Editing a nanobody against an addiction module toxin

The site on this addiction module toxin from the Patescibacteria group mixes aromatic and aliphatic side chains with charged ones, spread over helices, strands and loops. A binder has to cover the greasy surface without burying nearby charges unpaired.

Target, possibly a single domain of the toxin: MYSIIRTKAFERSYKRLKQSGMKEQVIDSLKNVIDTLASGKTLASNHRDHKLTGYFSEYRECHVRPNLLLVYQIDHGNLILILVDIGSHPYLFG

Starting nanobody: EVQLLESGGGLVQPGGSLRLSCAASGRISIFGSMAWFRQAPGKERELVSEIYLLGRTDYADSVKGRFTISRDNSKNTLYLQMNSLKPEDTAVYYCNAVRQGLDDDYDYWGQGTLVTVSS

Predicted starting complex, target first:
């Protein structure tokens, strides 16, 4: 199992989503995604997991839901999963 | 070790504008967030604006609509465009960068640049 680091940005974004009424099915989907990544496994294709491009190519994004992205970094050598941020594409990149 | 150096402060009349810069000595892509803080005489240091790794921004209510945080990743530089300045904006402005770690986050701070808004 990988150690999980939750950045300040992730914690604030997650709290905002929870306060706006995040449904249990979304919470469960997020938990399953995080658990899969923390076990060192690849995500199913429906999550469209991929590396970000350009300056941020050391980070990855995946779709917890079609319009809800998880941005993360994973260090397989040190067994560390970093949760960088969560939200819609306009929220994260805007 | 990354060092942060602020510039662009000075004396400006109410209603005026200034652009602050914070040059980093290394790549800013290692930071989960960068921010501007300010400290007026006799007051606690307060968050002015923050920009996250992926570009999302936040602003203190007192500066929304007047200040714009931005960065240039190719120049490893953070900016704060300050418009419609008020005497209440008078403070030393500090650049902050946060690197996430296993146990604790690590903060890097510049030495500050003074902004004085006075007639």
């Amino acid at each position: 199992m990988y150690s999980i680091i939750r950045t300040k940005a992730f914690e604030r974004s997650y709290k905002r989503l929870k306060q706006s009424g995040m449904k249990e099915q979304v919470i469960d989907s997020l938990k399953n995604v995080i658990d899969t990544l923390a076990s060192g496994k690849t995500l199913a294709s429906n999550h469209r997991d991929h590396k970000l491009t350009g300056y941020f190519s050391e980070y990855r994004e995946c779709h917890v839901r079609p319009n809800l992205l998880l941005v993360y970094q994973i260090d397989h050598g040190n067994l560390i999963l970093i949760l960088v941020d969560i939200g819609s594409h306009p929220y994260l990149f805007g | 070790e990354v060092q942060l150096l602020e510039s662009g402060g000075g004396l400006v009349q109410p209603g005026g504008s200034l652009r602050l810069s914070c040059a980093a000595s290394g790549r800013i892509s290692i930071f989960g967030s960068m921010a501007w803080f300010r400290q007026a005489p006799g007051k606690e240091r307060e968050l002015v604006s923050e920009i996250y790794l992926l570009g999302r921004t936040d602003y203190a209510d007192s500066v929304k609509g007047r200040f714009t945080i931005s960065r240039d990743n190719s120049k490893n530089t953070l900016y704060l465009q300050m418009n419609s300045l008020k005497p209440e904006d008078t403070a030393v402005y500090y650049c902050n960068a946060v690197r996430q770690g296993l146990d604790d986050d690590y903060d890097y701070w510049g030495q500050g640049t003074l902004v004085t808004v006075s007639s």

All structures and binding effects here are computed, from a prediction model's judgment of the interface, rather than measured. Numbering runs sequentially along each chain, not by an antibody scheme. Edits are always in the binder, and the starting nanobody is the first lead.

Design 1. G32→I changes a CDR1 glycine with no steady target contact. With this edit, the predicted association improves greatly. I32 rests against target T7, and binder R56 gains a hydrogen bond to the backbone of target A9, though binder L102 leaves target I5. The branched side chain probably covers surface that glycine leaves bare. This becomes the current lead.

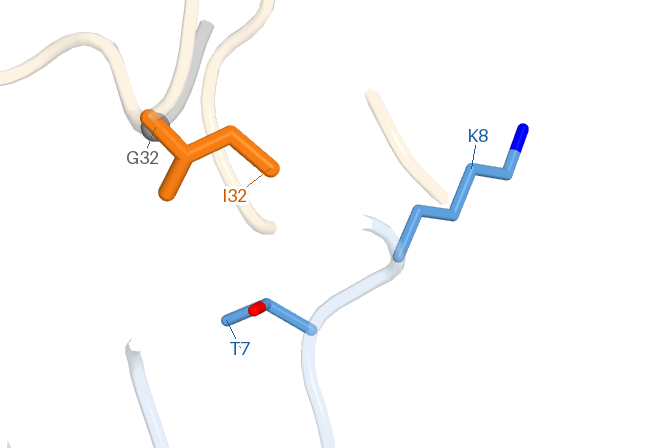
G32→I beside target T7 and K8, with the old side chain gray, the new one orange and target residues blue. Throughout, dashed lines are the polar contacts of just the one model drawn; the text follows the consensus of the predictions, so the two can differ.

Design 2. V98→T changes a CDR3 valine that has no lasting hold on the target. The predicted effect is favorable for binding. T98 lies against target K8 and hydrogen-bonds to it. Binder I32, S33 and E50 also engage K8, while binder D105 lets it go. Threonine keeps valine's shape but adds a hydroxyl, which likely helps organize partners around the lysine. The edit is kept.

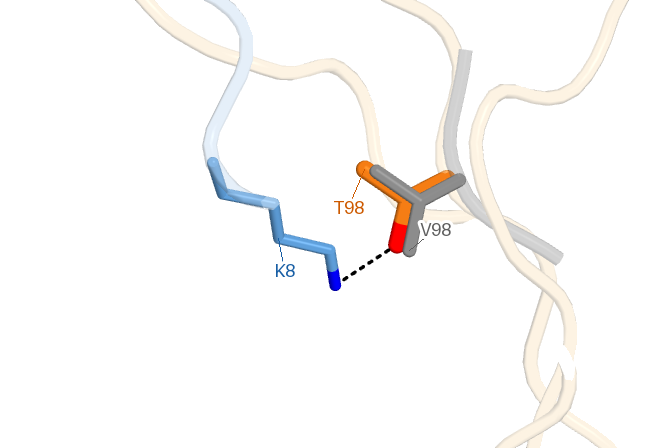
V98→T with target K8.

Design 3. Here G101→S is examined, at a CDR3 glycine that grazes target I5. Modelled binding is sharply diminished. Serine also only grazes I5, and binder N73 loses a backbone hydrogen bond with target Y55. The contacts explain little; the loop may need a backbone shape that favors glycine.

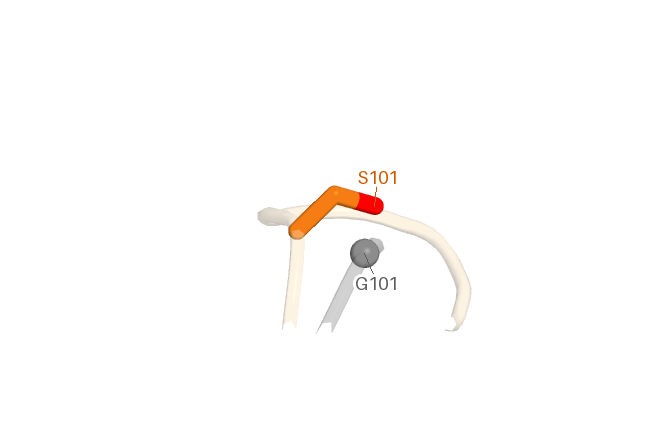
G101→S, with no target residue near enough to draw.

Design 4. L53→F enlarges a CDR2 leucine that sits against target F56 and Y59. Relative to the current lead, it is predicted to bind much worse. The model cannot place the binder reliably, so new contacts are unknown. A rigid ring may not fit where leucine does.

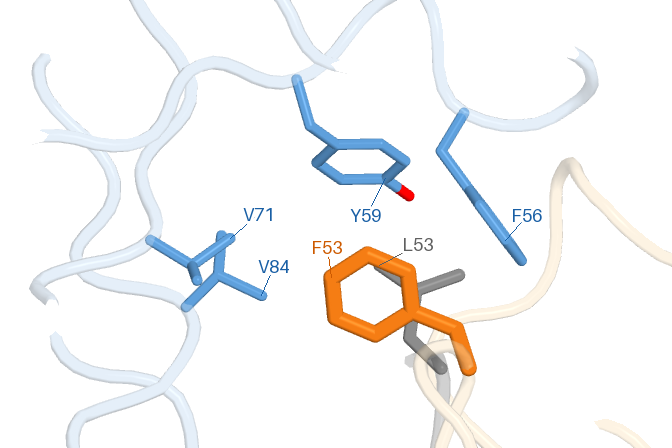
L53→F among target F56, Y59, V71 and V84.

Design 5. D104→G removes a CDR3 carboxylate with no steady target partner. The binder is now predicted to bind more readily. Glycine makes no steady contact either, and the N73 bond with target Y55 lapses here too, so contacts do not explain the gain. The loop may benefit from more freedom or less charge. This is the new lead.

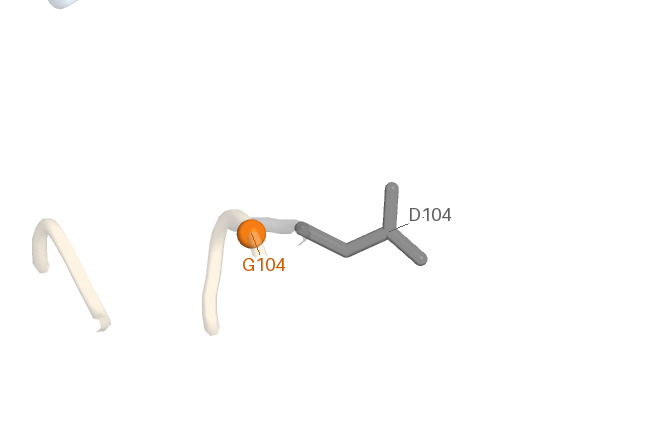
D104→G, with no target residue close enough to show.

Design 6. R56→L comes with G101→F. In CDR2, R56 forms a salt bridge with target D85, hydrogen-bonds to target S13, Y91 and the A9 backbone, and lies along target Y91 and L92. G101 brushes target I5. With both edits, the predicted association deteriorates severely, and no dependable pose emerges. Leucine cannot supply arginine's polar bonds, but the glycine is also gone, so either edit could be responsible.

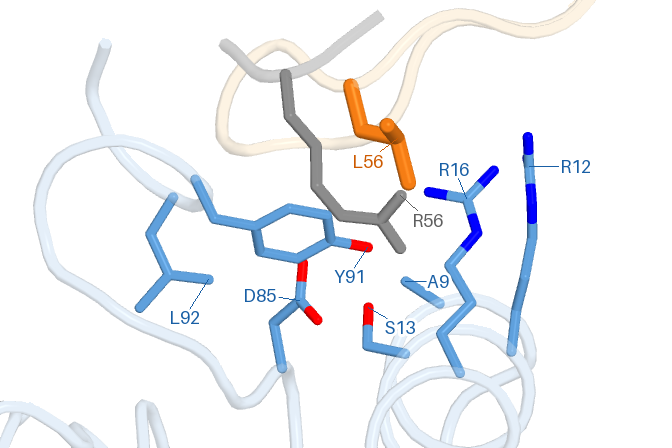
R56→L amid target A9, S13, D85, Y91 and L92.

Design 7. G55→I and R56→H alter neighboring CDR2 residues. G55 skims target L92, F93 and G94, while R56 holds the polar network around target D85. The computed effect is strongly unfavorable, and the binder's placement becomes uncertain. Isoleucine may crowd the turn and histidine may fall short of D85; the effects cannot be separated.

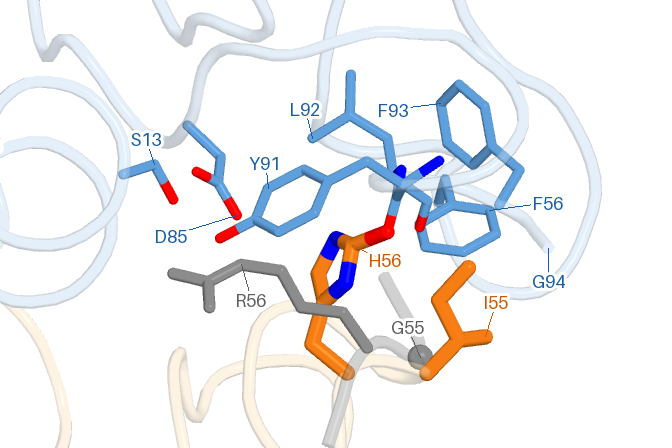
G55→I and R56→H near target S13, D85, Y91, L92 and F93.

Design 8. I30→S is examined at a CDR1 position without steady target contact. Predicted binding is essentially unaffected. Serine finds no partner either, suggesting that this side chain contributes little to the interface. The lead keeps I30.

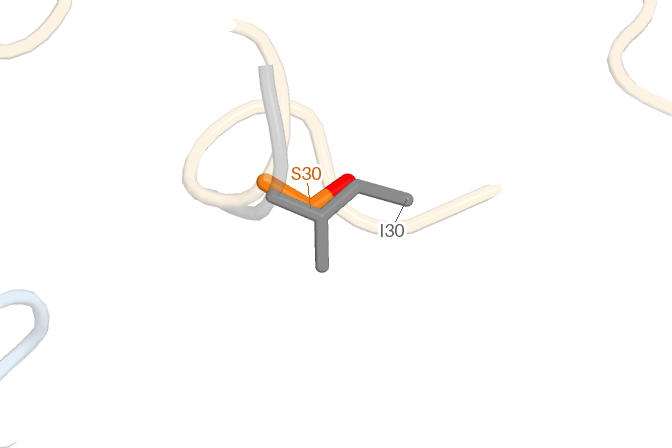
I30→S, with no target residue in drawing range.

Design 9. G101→I and L102→M change CDR3 where the glycine skirts target I5 and the leucine meets target I80. Compared with the current lead, this design is predicted to bind worse. The new residues touch the same partners, so contacts offer no explanation. Losing glycine is a plausible cause, given design 3, but methionine's share is unknown.

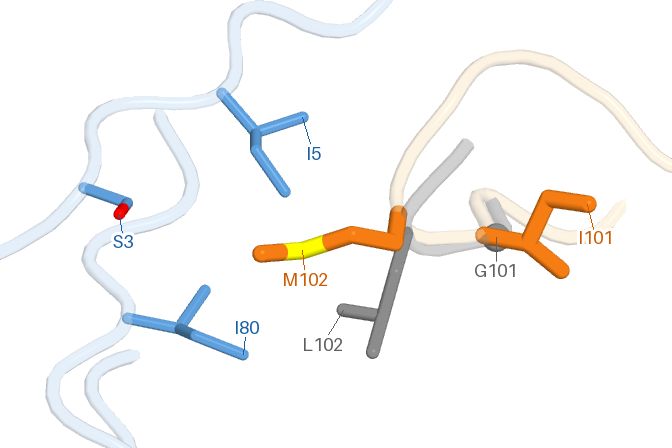
G101→I and L102→M near target S3, I5 and I80.

Design 10. R56→T, made alone, replaces the arginine that links target A9, S13, D85, Y91 and L92. The binder is expected to bind far less readily. Threonine retains only contact with Y91, and target R12 trades its salt bridge with binder E50 for one with binder D58. Arginine's reach and charge appear essential, consistent with both paired designs that remove it.

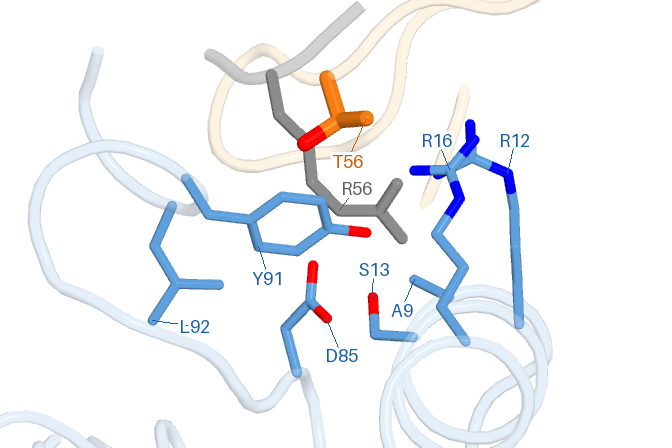
R56→T facing target A9, S13, D85, Y91 and L92.

Design 11. S33→R replaces a CDR1 serine that hydrogen-bonds to target K8. With it, the modelled association deteriorates markedly. R33 sits close to target R12, and K8 loses its contacts with binder I32 and E50. A bulky cation probably repels this positive patch and displaces the lysine's partners. The lead is unchanged.

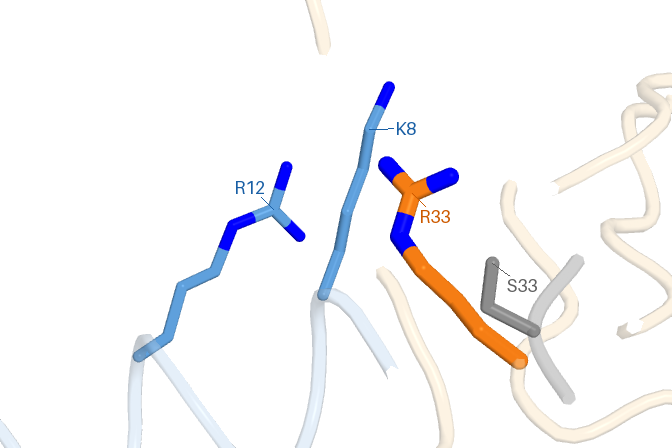
S33→R beside target K8 and R12.

Design 12. L53→P substitutes the leucine lying against target F56 and Y59. The predicted effect is very unfavorable, with no trustworthy bound arrangement. Proline is shorter and restricts the backbone. Together with the phenylalanine result, this suggests that leucine's particular size and shape matter more than hydrophobicity alone.

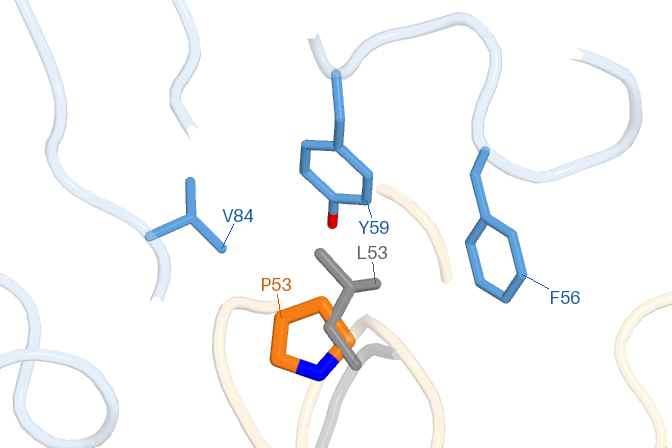
L53→P near target F56, Y59 and V84.

Design 13. I28→L in CDR1 and Y106→I in CDR3 are examined together; neither old residue has a steady target contact in the current lead. Computed binding is enhanced. L28 makes a backbone hydrogen bond with target Y55, as I28 did at the start, while I106 has no steady partner. CDR1 may be better seated, but neither edit can be credited alone. Both are carried forward.

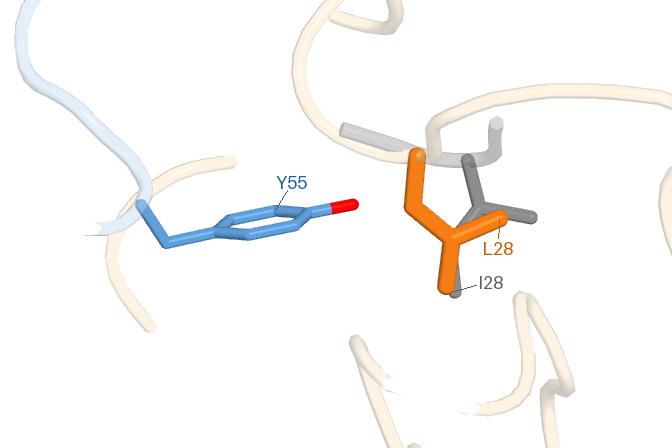
I28→L next to target Y55.

Design 14. I32→E puts a carboxylate where isoleucine contacts target T7 and K8. Relative to the current lead, it is expected to bind far worse. E32 touches K8 without forming a salt bridge and loses T7. Binder S33 and T98 lose their hydrogen bonds to K8, and binder L102 leaves target I80. Despite the nearby positive charge, this position seems to need nonpolar packing.

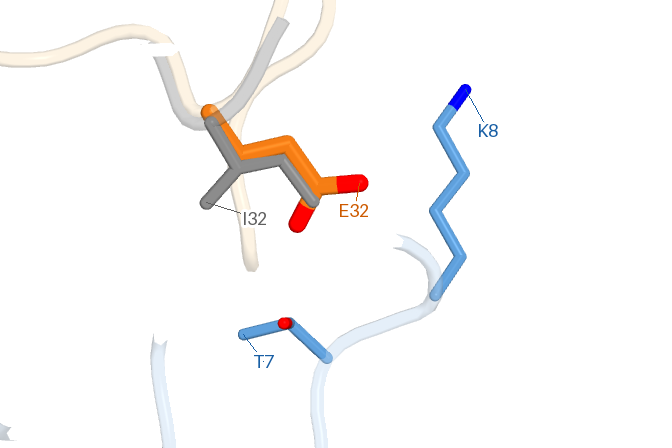
I32→E with target T7 and K8.

Design 15. Y52→D replaces a CDR2 tyrosine that covers target A9 and hydrogen-bonds to target R12. The binder is predicted to bind much less readily, and its position cannot be assigned with confidence. Aspartate could in principle pair with arginine, but it probably lacks the reach and the ring surface needed here.

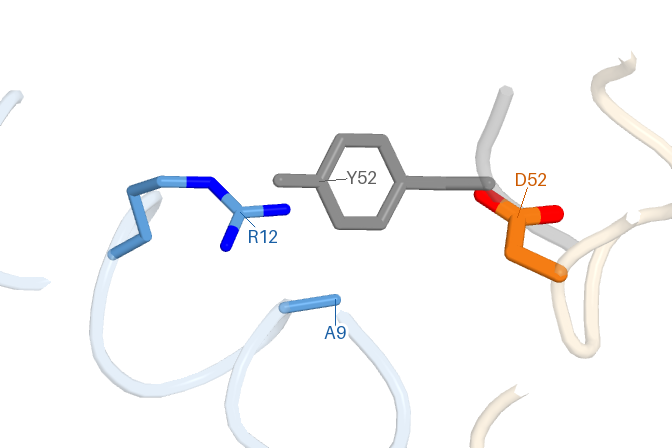
Y52→D near target A9 and R12.

Design 16. L28→Y changes the leucine whose backbone bonds with target Y55. With this edit, the predicted association deteriorates greatly. Y28 has no steady contact, binder S29 loses contacts with target Y55 and Y59, and binder I32 loses target K8. A new salt bridge from binder D58 to target R16 evidently does not compensate. The ring may push CDR1 out of position.

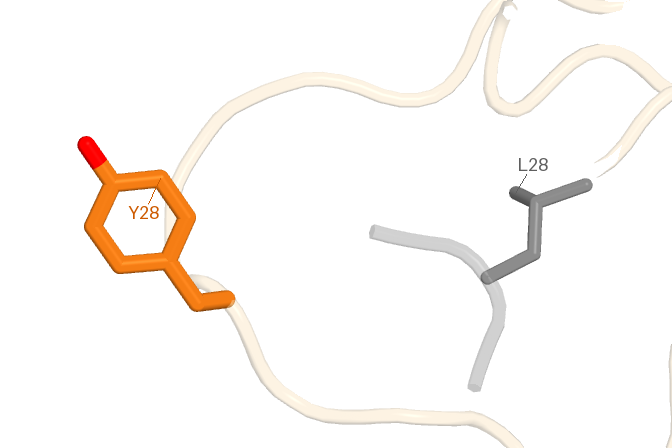
L28→Y, with the old binder overlaid on the new pose and no target residue near enough to draw.

Design 17. L102→I swaps the leucine touching target I80 for its isomer. The computed effect is about neutral. Isoleucine keeps that contact, although binder L54 loses touch with target F56. This spot seems to accept either branching pattern. The lead retains L102.

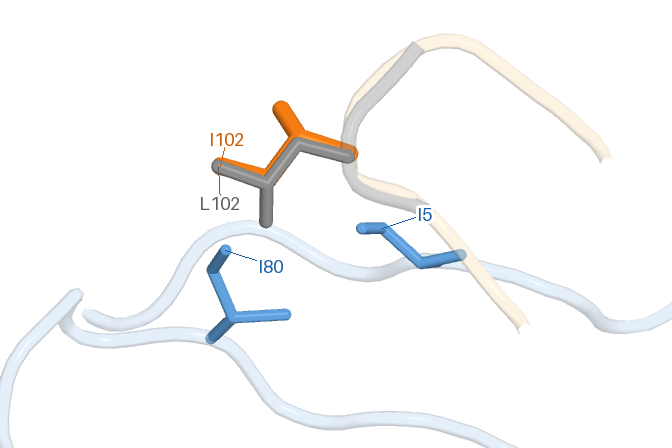
L102→I near target I5 and I80.

Design 18. The same swap is examined in CDR2 as L54→I, where leucine nestles among target F56, V71, L92 and F93. Predicted binding is heavily diminished. I54 keeps the other partners but loses F56. That contact also lapses in design 17 at no evident cost, so it is unlikely to be the whole explanation. Branching next to the backbone may fit this pocket poorly or strain the loop.

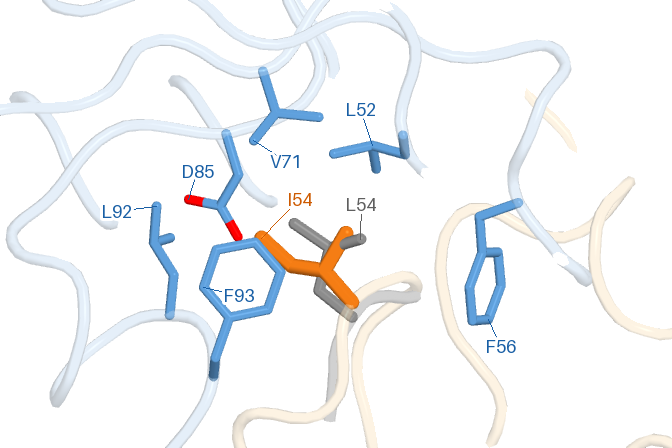
L54→I among target L52, F56, V71, L92 and F93.

The best overall is design 13, which carries I28→L, G32→I, V98→T, D104→G and Y106→I. Its interface is confidently modelled, and it is predicted to bind far better than the starting nanobody.

Final sequence: EVQLLESGGGLVQPGGSLRLSCAASGRLSIFISMAWFRQAPGKERELVSEIYLLGRTDYADSVKGRFTISRDNSKNTLYLQMNSLKPEDTAVYYCNATRQGLDGDIDYWGQGTLVTVSS

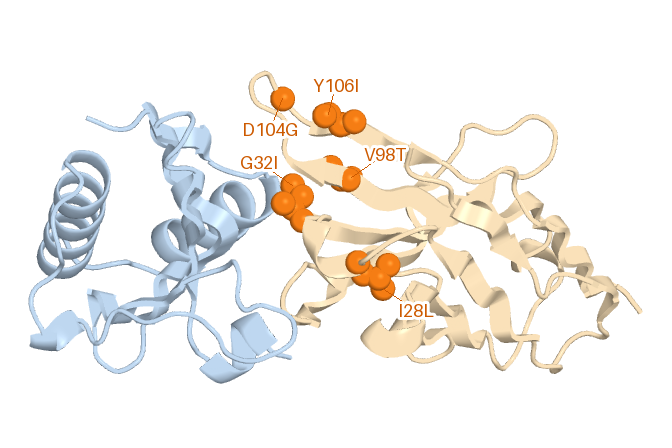
The final complex, with the target pale blue, the binder pale orange and the changed side chains as orange spheres.

The predictions favor a binder whose CDR2 fits both the greasy and the charged parts of this site. Leucines at binder 53 and 54 cover target F56, Y59, V71, L92 and F93. Binder R56 reaches target D85, S13 and Y91, while binder Y52 spans target A9 and R12. Around target K8, the preferred arrangement is nonpolar isoleucine at binder 32, small hydroxyl side chains at 33 and 98, and E50 pairing with both K8 and R12.

At the edges, binder R27, L28 and S29 hold the target loop around Y55, and leucine or isoleucine at binder 102 covers target I80. Glycine is favored at binder 101 and 104, possibly for loop shape, while position 30 tolerates serine.

The predictions argue against reshaping either CDR2 leucine, shortening R56 or Y52, and placing a large aromatic ring at 28. They also disfavor a cation at 33, and an acid at 32 or 52 even though a positive target residue lies close by.